Client: My target is a Sel1 repeat family protein from Gammaproteobacteria, and the site is a mostly helical surface with some adjoining loops.

Target sequence: MKLSREKIAEKAEEIFFQQSLAEDGDPEAQNILGAKLASGNFVEKDEFGGLYWYCQALKKGYVNAKWNAGSMFLKGDGGVPKNTELAMMLIEEAAEEGDNGASHFLSICYAKGGYGKEVDIESSNFWREKASSGCESQEYGKQIDLESLIDIKLVKPAVKLKSELAEALKE

Starting minibinder, 70 residues: SKEERKAYNEQYDKIFDKLMEKVEDEDADPDDLDLDDFDLEGLSDDMKDEIYFDFQSYVDFQEDMENGDF

Predicted starting complex, target first:
Amino acid sequence: MKLSREKIAEKAEEIFFQQSLAEDGDPEAQNILGAKLASGNFVEKDEFGGLYWYCQALKKGYVNAKWNAGSMFLKGDGGVPKNTELAMMLIEEAAEEGDNGASHFLSICYAKGGYGKEVDIESSNFWREKASSGCESQEYGKQIDLESLIDIKLVKPAVKLKSELAEALKE
Amino acid sequence: SKEERKAYNEQYDKIFDKLMEKVEDEDADPDDLDLDDFDLEGLSDDMKDEIYFDFQSYVDFQEDMENGDF
């Protein structure tokens, strides 16, 4: 996708604004910044740095960060160690608290059998229905000190626009 | 914002289902799907990206479970 210079500048400004909110402690902004780093959307991809910001949001109990961090531990990419046991703990808690992504994931685990779940169609249907309700999700739930649960030290990342986008702004 | 979060909750499942239809019924490549093709009123770009990346992760994990790679 090719963006105009005006659109690139707009995205850069949005990213720096979210970074400022995240540094001020806003858990939604922390989760958003974490996701941008983890995916490499407009910024240089940095899954480990994304996990740092998810960790901050988890301290506040931000529910979606549990699904996001859990997913990273299932994948084990970008310097994040694969840890299925920790991942499932985070994901199950997010699903109980109404996170749509986590609920969809559990539904499939029970439908196909995986990640410590045996096939159980009743449980699969339960989580599918919960994921589809949309009305009962919590934005905040139980706070988690993720750093106490892992052996790696998380460091606040540098946020850098992708090089091709940064080059476009030089004009 | 409160309005953006409410819109997100109401639309998540609809967007997710439409993405699954494209992959399963139309054989679309999950990595080539474009959310700009959907009418996503009230969602910020970040919320659209959240749904998209959740969907891509879901497809990856489903493949892993089908292949026994978990």
């Amino acid at each position: 996708m090719k963006l105009s210079r005006e659109k690139i500048a707009e995205k850069a400004e949005e990213i720096f604004f979210q970074q400022s909110l995240a540094e001020d402690g806003d858990p939604e902004a922390q989760n958003i910044l974490g996701a941008k780093l983890a995916s490499g959307n407009f910024v240089e991809k940095d899954e480990f740095g994304g996990l740092y910001w998810y960790c901050q949001a988890l301290k506040k109990g931000y529910v979606n960060a549990k699904w996001n961090a859990g997913s990273m531990f299932l994948k084990g990419d970008g310097g994040v160690p694969k840890n299925t046991e920790l991942a499932m703990m985070l994901i199950e808690e997010a699903a109980e608290e109404g996170d749509n992504g986590a609920s969809h994931f559990l539904s499939i685990c029970y439908a196909k059998g995986g990640y410590g779940k045996e096939v159980d169609i009743e449980s699969s249907n339960f989580w599918r229905e919960k994921a589809s309700s949309g009305c009962e999700s919590q934005e905040y739930g139980k706070q988690i000190d993720l750093e106490s649960l892992i052996d790696i030290k998380l460091v606040k990342p540098a946020v850098k626009l992708k090089s091709e986008l940064a080059e476009a702004l030089k004009e | 914002s409160k309005e953006e979060r409410k819109a997100y909750n109401e639309q998540y499942d609809k967007i997710f289902d439409k993405l699954m239809e494209k992959v399963e019924d139309e054989d679309a490549d999950p990595d080539d799907l474009d959310l700009d093709d959907f009418d996503l009123e009230g969602l910020s770009d970040d919320m659209k990206d959240e749904i998209y990346f959740d969907f891509q992760s879901y497809v990856d994990f489903q493949e892993d479970m089908e292949n026994g790679d978990f």

Consultant: Every structure and outcome here comes from a prediction model, not from measurement.

Client: In the binder's tail, Phe70 rests against target Gly114 and Tyr115. Is the Phe70Lys variant worth pursuing?

Consultant: Not for binding, which is predicted to be about unchanged. Lysine only grazes target Lys82 and Tyr115, so the ring seems dispensable. The starting design remains our template.

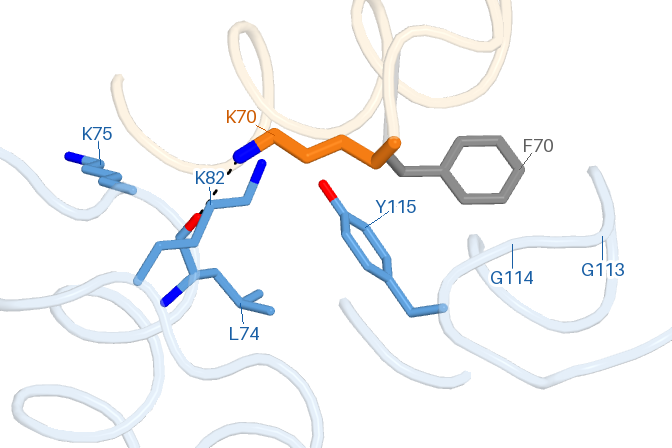
Phe70Lys near target Lys82, Gly114 and Tyr115, with the old side chain gray, the new one orange and target residues blue. Each close-up shows one of several predicted models, with close polar atoms joined by dashes; a bond that most other predictions lack is treated as absent in the text.

Client: Arg5, in the binder's first helix, forms salt bridges with target Glu28 and Glu139 and a hydrogen bond with Tyr62. Is binding impaired by Arg5Trp?

Consultant: Yes, predicted binding is impaired. No reliable pose emerges, perhaps because a bulky, neutral ring cannot replace those charge pairs.

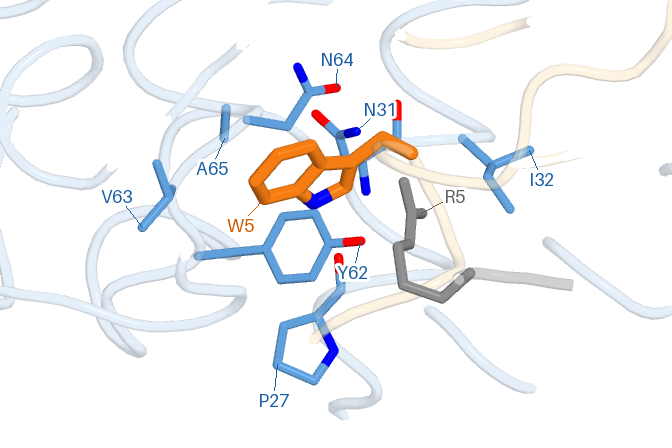
Arg5Trp laid onto the earlier pose, near target Tyr62.

Client: Binder loop residue Leu33 has no lasting target contact. Does Leu33Ile make this a weaker binder?

Consultant: No, a far stronger one in the model, and it becomes the template. Isoleucine makes no lasting contact either, but binder Phe16 gains packing against target Ile108 and Arg128, and binder Asp17 pairs with that arginine. The branched side chain may reshape the loop and reseat the first helix.

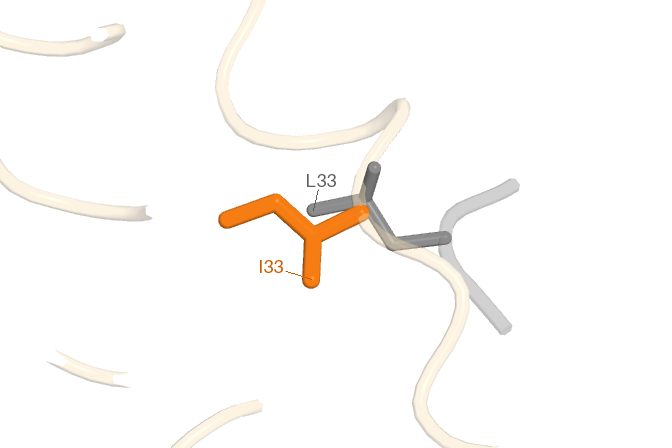
Leu33Ile, with the old binder laid onto the new pose and no target residue nearby.

Client: Binder Tyr12 touches target His104. In the second helix, Asp45 pairs with target Lys7 and Lys11, and Phe61 nestles among target Ser71, Leu74, Lys75 and Phe105. Is Tyr12His with Asp45Glu and Phe61Tyr worth pursuing?

Consultant: No, it is predicted to bind far worse, with no dependable placement. Burying a hydroxyl at position 61 could be costly, but no single swap can be blamed.

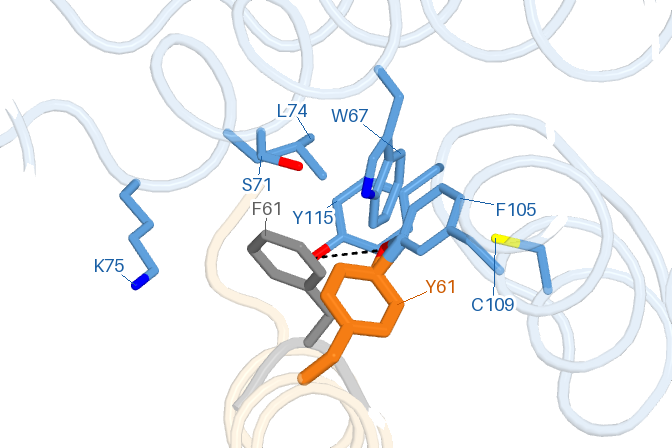
Phe61Tyr among target Ser71, Leu74, Lys75 and Phe105.

Client: Asp49, in the binder's second helix, just brushes target Asn41. Is binding impaired by Asp49Leu?

Consultant: Yes, severely, according to the prediction. The pose becomes uncertain, which so faint a contact does not explain.

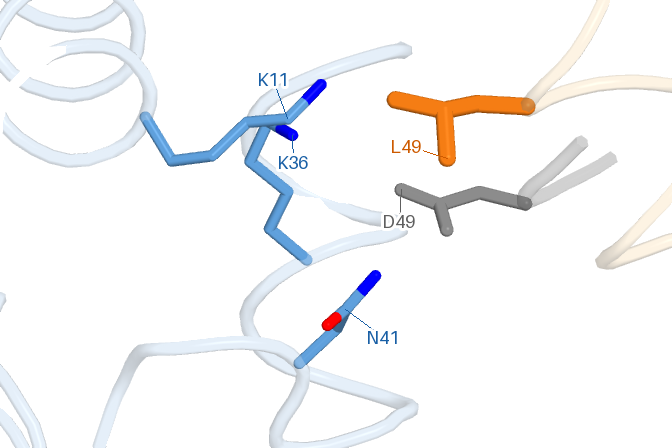
Asp49Leu near target Lys11, Lys36 and Asn41.

Client: Along that helix, Ser57 hydrogen-bonds to target Lys75. Does Ser57Asn weaken the binder?

Consultant: Yes, it is modelled as far weaker. Asparagine keeps the bond, yet binder Phe16 loses its packing on target His104, Ile108 and Arg128. The harm may be indirect, through how this template sits.

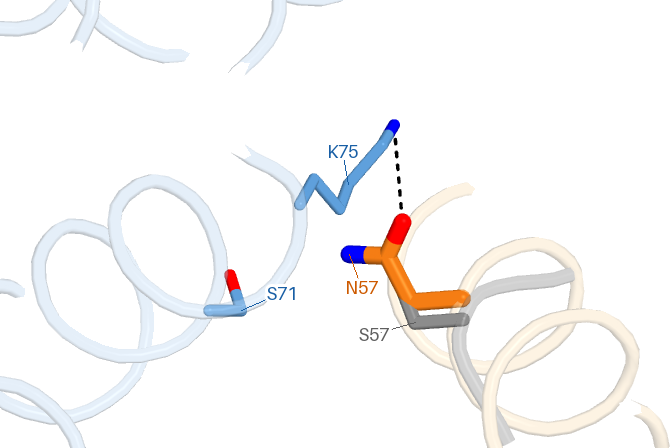
Ser57Asn beside target Ser71 and Lys75.

Client: Gln62, also in the second helix, lies against target Ile108 and Lys112. Is Gln62Glu worth pursuing?

Consultant: No, computed binding is far worse. Glutamate keeps both contacts and adds a salt bridge to Lys112, but binder Phe16, Val23 and Tyr58 lose touch with target Arg128, Lys112 and Phe105, respectively. The charge pair apparently cannot repay the lost packing.

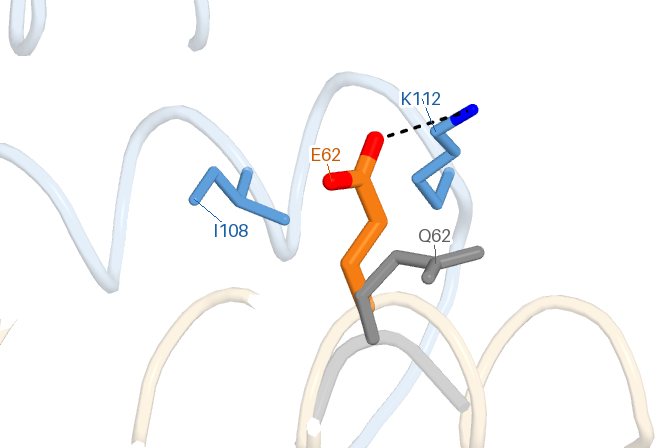
Gln62Glu beside target Ile108 and Lys112.

Client: Early in that helix, Asp46 forms a salt bridge with target Lys36. Is binding impaired by Asp46Gly?

Consultant: Yes, a large loss is predicted, and the binder finds no convincing pose. Glycine removes the charge, and its flexibility may also loosen the helix.

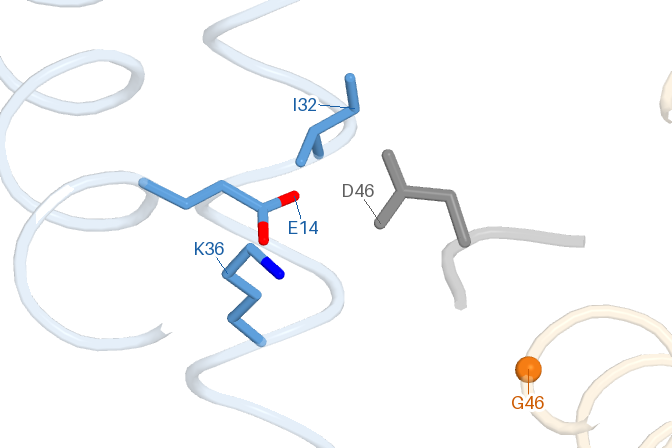
Asp46Gly laid onto the earlier pose, near target Glu14, Ile32 and Lys36.

Client: Phe16, in the first helix, spans target His104, Ile108 and Arg128. Does Phe16Leu make a weaker binder?

Consultant: Yes, a much weaker one is expected. Leucine reaches only His104, which suggests that this patch needs the breadth of a ring.

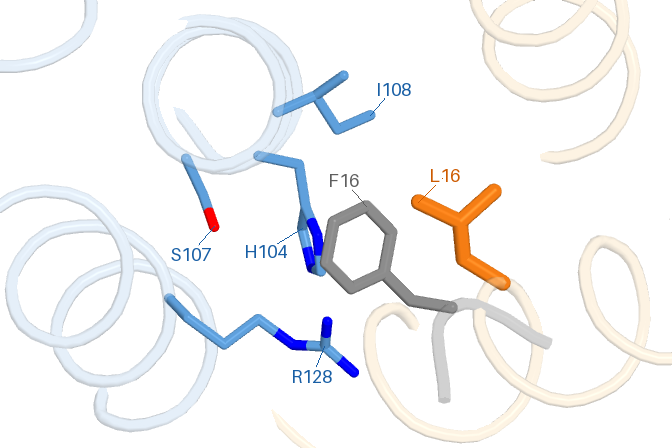
Phe16Leu facing target His104, Ile108 and Arg128.

Client: Lys2 begins the same helix and makes no persistent target contact. Is Lys2Glu worth pursuing?

Consultant: No, it binds far worse in the model. Glutamate makes no persistent contact either, so the contacts leave the cost of this charge reversal unexplained.

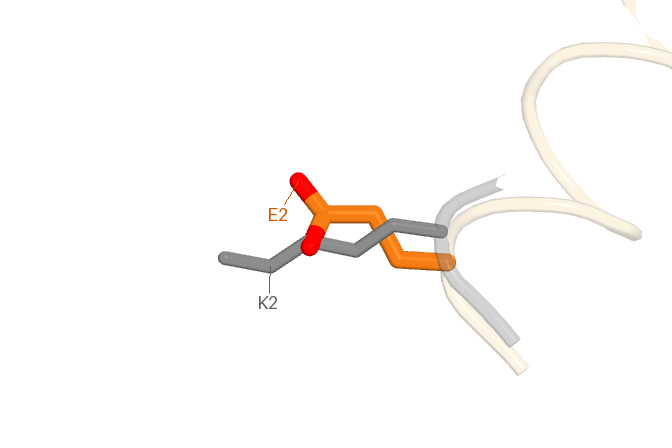
Lys2Glu, with no target residue close enough to draw.

Client: Binder Phe16 covers target His104, Ile108 and Arg128, second-helix Phe53 touches target Ser71, and the tail's Phe70 meets target Gly114 and Tyr115. Is binding impaired by Phe16Ile, Phe53Leu and Phe70Asn together?

Consultant: Yes, predicted binding falls sharply. The pose shifts, positions 16 and 70 disengage, and Leu53 meets target Ala35. Losing the Phe16 ring plausibly contributes, though the swaps are not separated here.

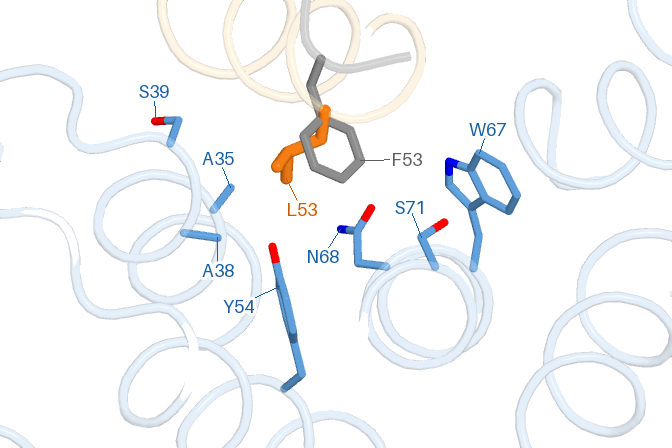
Phe53Leu near target Ala35, Trp67 and Ser71.

Client: In the second helix, Glu50 grazes target Asn64. Binder Tyr58 contacts target Trp67, His104, Phe105 and Ile108 and hydrogen-bonds to the Gly101 backbone. Binder Met65 touches target Ile108, Cys109, Lys112, Gly114 and Tyr115. Do Glu50Gln, Tyr58Phe and Met65Ile make a weaker binder?

Consultant: No, a stronger one by prediction, so all three enter the template. Gln50 hydrogen-bonds to target Asn68, Phe58 keeps the ring's packing, and Ile65 retains target Lys112, Gly114 and Tyr115. Binder Asp13 also gains bonds to target His104 and Arg128. These polar links may help, but no swap earns the credit alone.

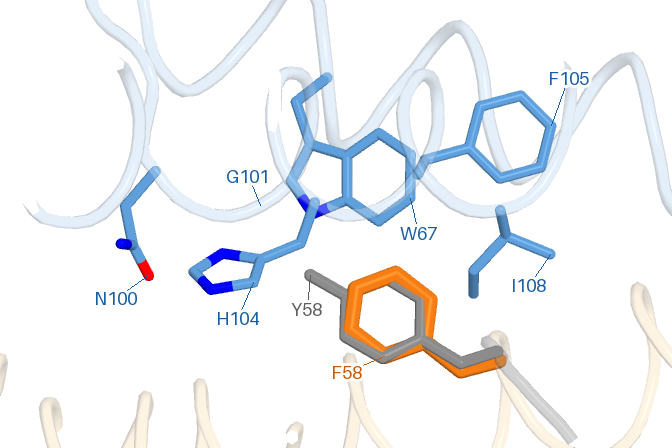
Tyr58Phe among target Trp67, Gly101, His104, Phe105 and Ile108.

Client: First-helix Tyr8 skims target Asn100, binder Asp49 now skims target Lys36, and binder Ser57 bonds to target Lys75. Is a variant with Tyr8Phe, Asp49Leu and Ser57Asn worth pursuing?

Consultant: Not for binding; the prediction is about the same, and the template stays. Phe8 and Asn57 keep the old contacts, while Leu49 settles against target Ala35 and Asn41. Two of these swaps are very harmful singly on the earlier template, so their effects seem to depend on the surrounding sequence.

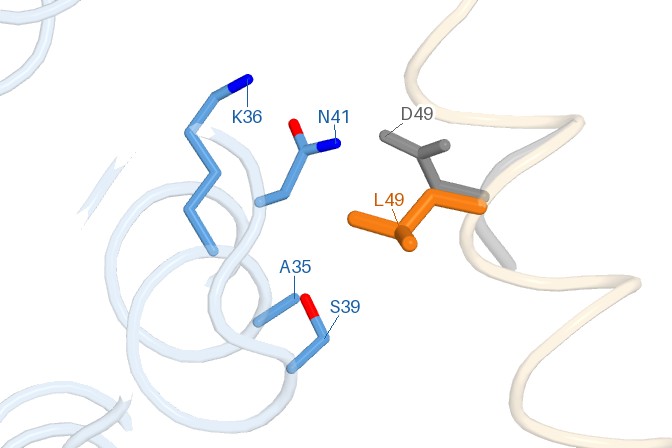
Asp49Leu beside target Ala35, Lys36 and Asn41.

Client: First-helix Asp13 hydrogen-bonds to target His104 and Ser132 and pairs with Arg128. Binder Phe16 covers target His104, Ile108 and Arg128, and binder Gln50 bonds to target Asn68. Is binding impaired by Asp13Ser, Phe16Gln and Gln50Tyr?

Consultant: Yes, greatly, in the model. Ser13 only brushes target Asn100, and Gln16 loses steady contact. Tyr50 hydrogen-bonds to target Asn64 and Asn68, apparently too little to offset the first helix's losses.

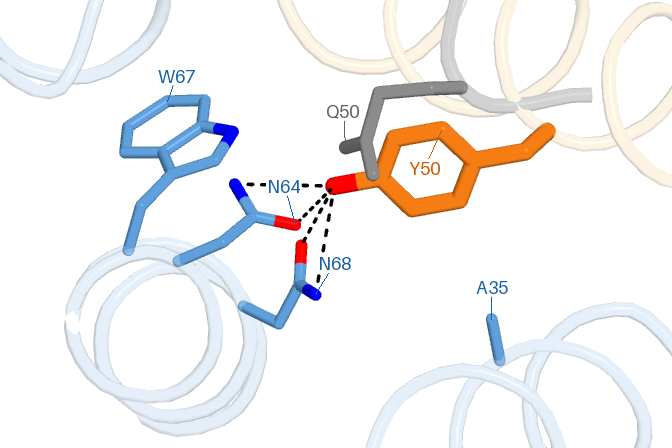
Gln50Tyr near target Ala35, Asn64 and Asn68.

Client: Given that bond from Gln50 to target Asn68, does Gln50Phe alone weaken the binder?

Consultant: Yes, it is predicted to be weaker. The ring lies against target Ile32 and Ala35, but the hydrogen bond goes, and binder Asp13 loses target Arg128. An amide probably suits this spot better.

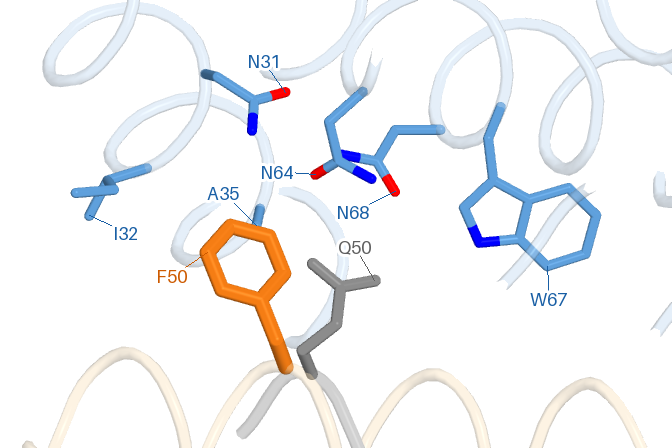
Gln50Phe near target Ile32, Ala35 and Asn68.

Client: With binder Asp13 linking target His104, Arg128 and Ser132, is Asp13Leu worth pursuing?

Consultant: No, expected binding is worse. Leucine touches all three plus target Ala131, but packing seems a poor substitute for hydrogen bonds and a salt bridge.

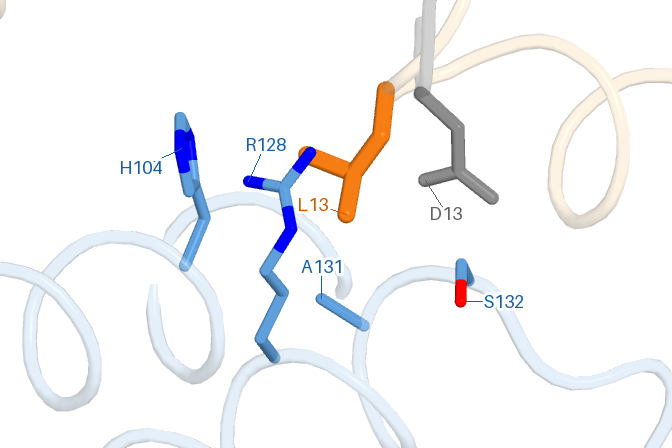
Asp13Leu among target His104, Arg128, Ala131 and Ser132.

Client: Besides those Asp13 links, second-helix Asp54 hydrogen-bonds to target Trp67, and binder Glu66 pairs with target Lys112. Is binding impaired by Asp13Ser, Asp54Gln and Glu66Tyr?

Consultant: Yes, heavily, by prediction, and no trustworthy pose remains. Removing these acids together probably costs too many polar interactions, though their individual shares are unknown.

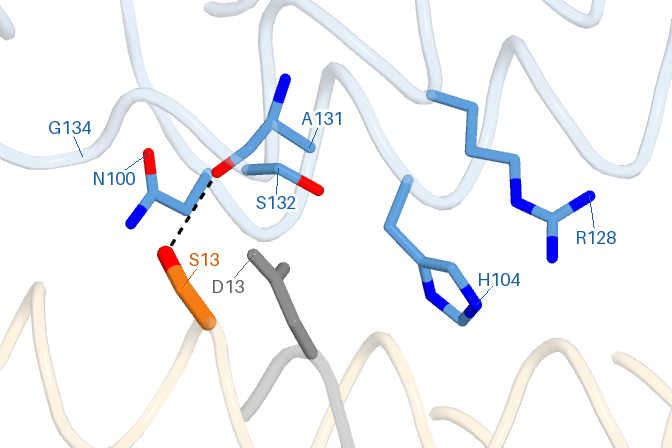
Asp13Ser near target His104, Arg128 and Ser132.

Client: Which design comes out best overall?

Consultant: The one carrying Leu33Ile, Glu50Gln, Tyr58Phe and Met65Ile. It is predicted to bind far better than the start, with a confidently modelled interface.

Final sequence: SKEERKAYNEQYDKIFDKLMEKVEDEDADPDDIDLDDFDLEGLSDDMKDQIYFDFQSFVDFQEDIENGDF

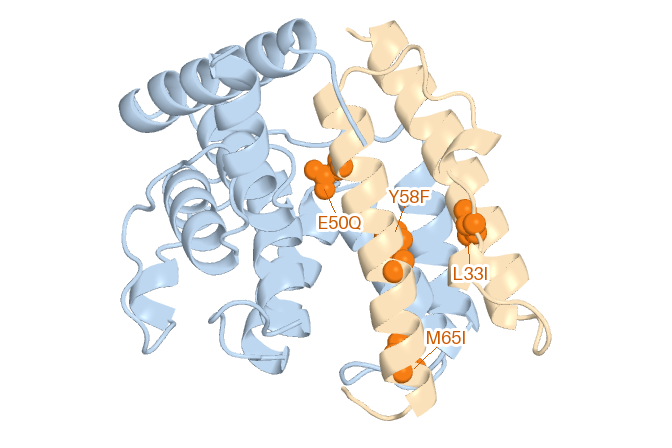
The final complex, with the target pale blue, the binder pale orange and side chains that differ from the start as orange spheres.

Client: What does this target want from a binder?

Consultant: The predictions favor an aromatic core edged with polar partners. On the first helix, that means phenylalanine at 16 across target His104, Ile108 and Arg128, with aspartates at 13 and 17 pairing with the arginine. On the second, Phe58 and Phe61 cover the surface around target Trp67, Leu74 and Phe105. The best design also matches binder Asp46 to target Lys36, Gln50 to target Asn68, Asp54 to target Trp67 and Glu66 to target Lys112.

Away from the interface, the predictions favor isoleucine at 33 and lysine over glutamate at 2, while position 70 tolerates lysine. They disfavor shrinking Phe16, putting glycine at 46 or glutamate at 62, and trading polar side chains at 5, 13 or 50 for hydrophobic ones.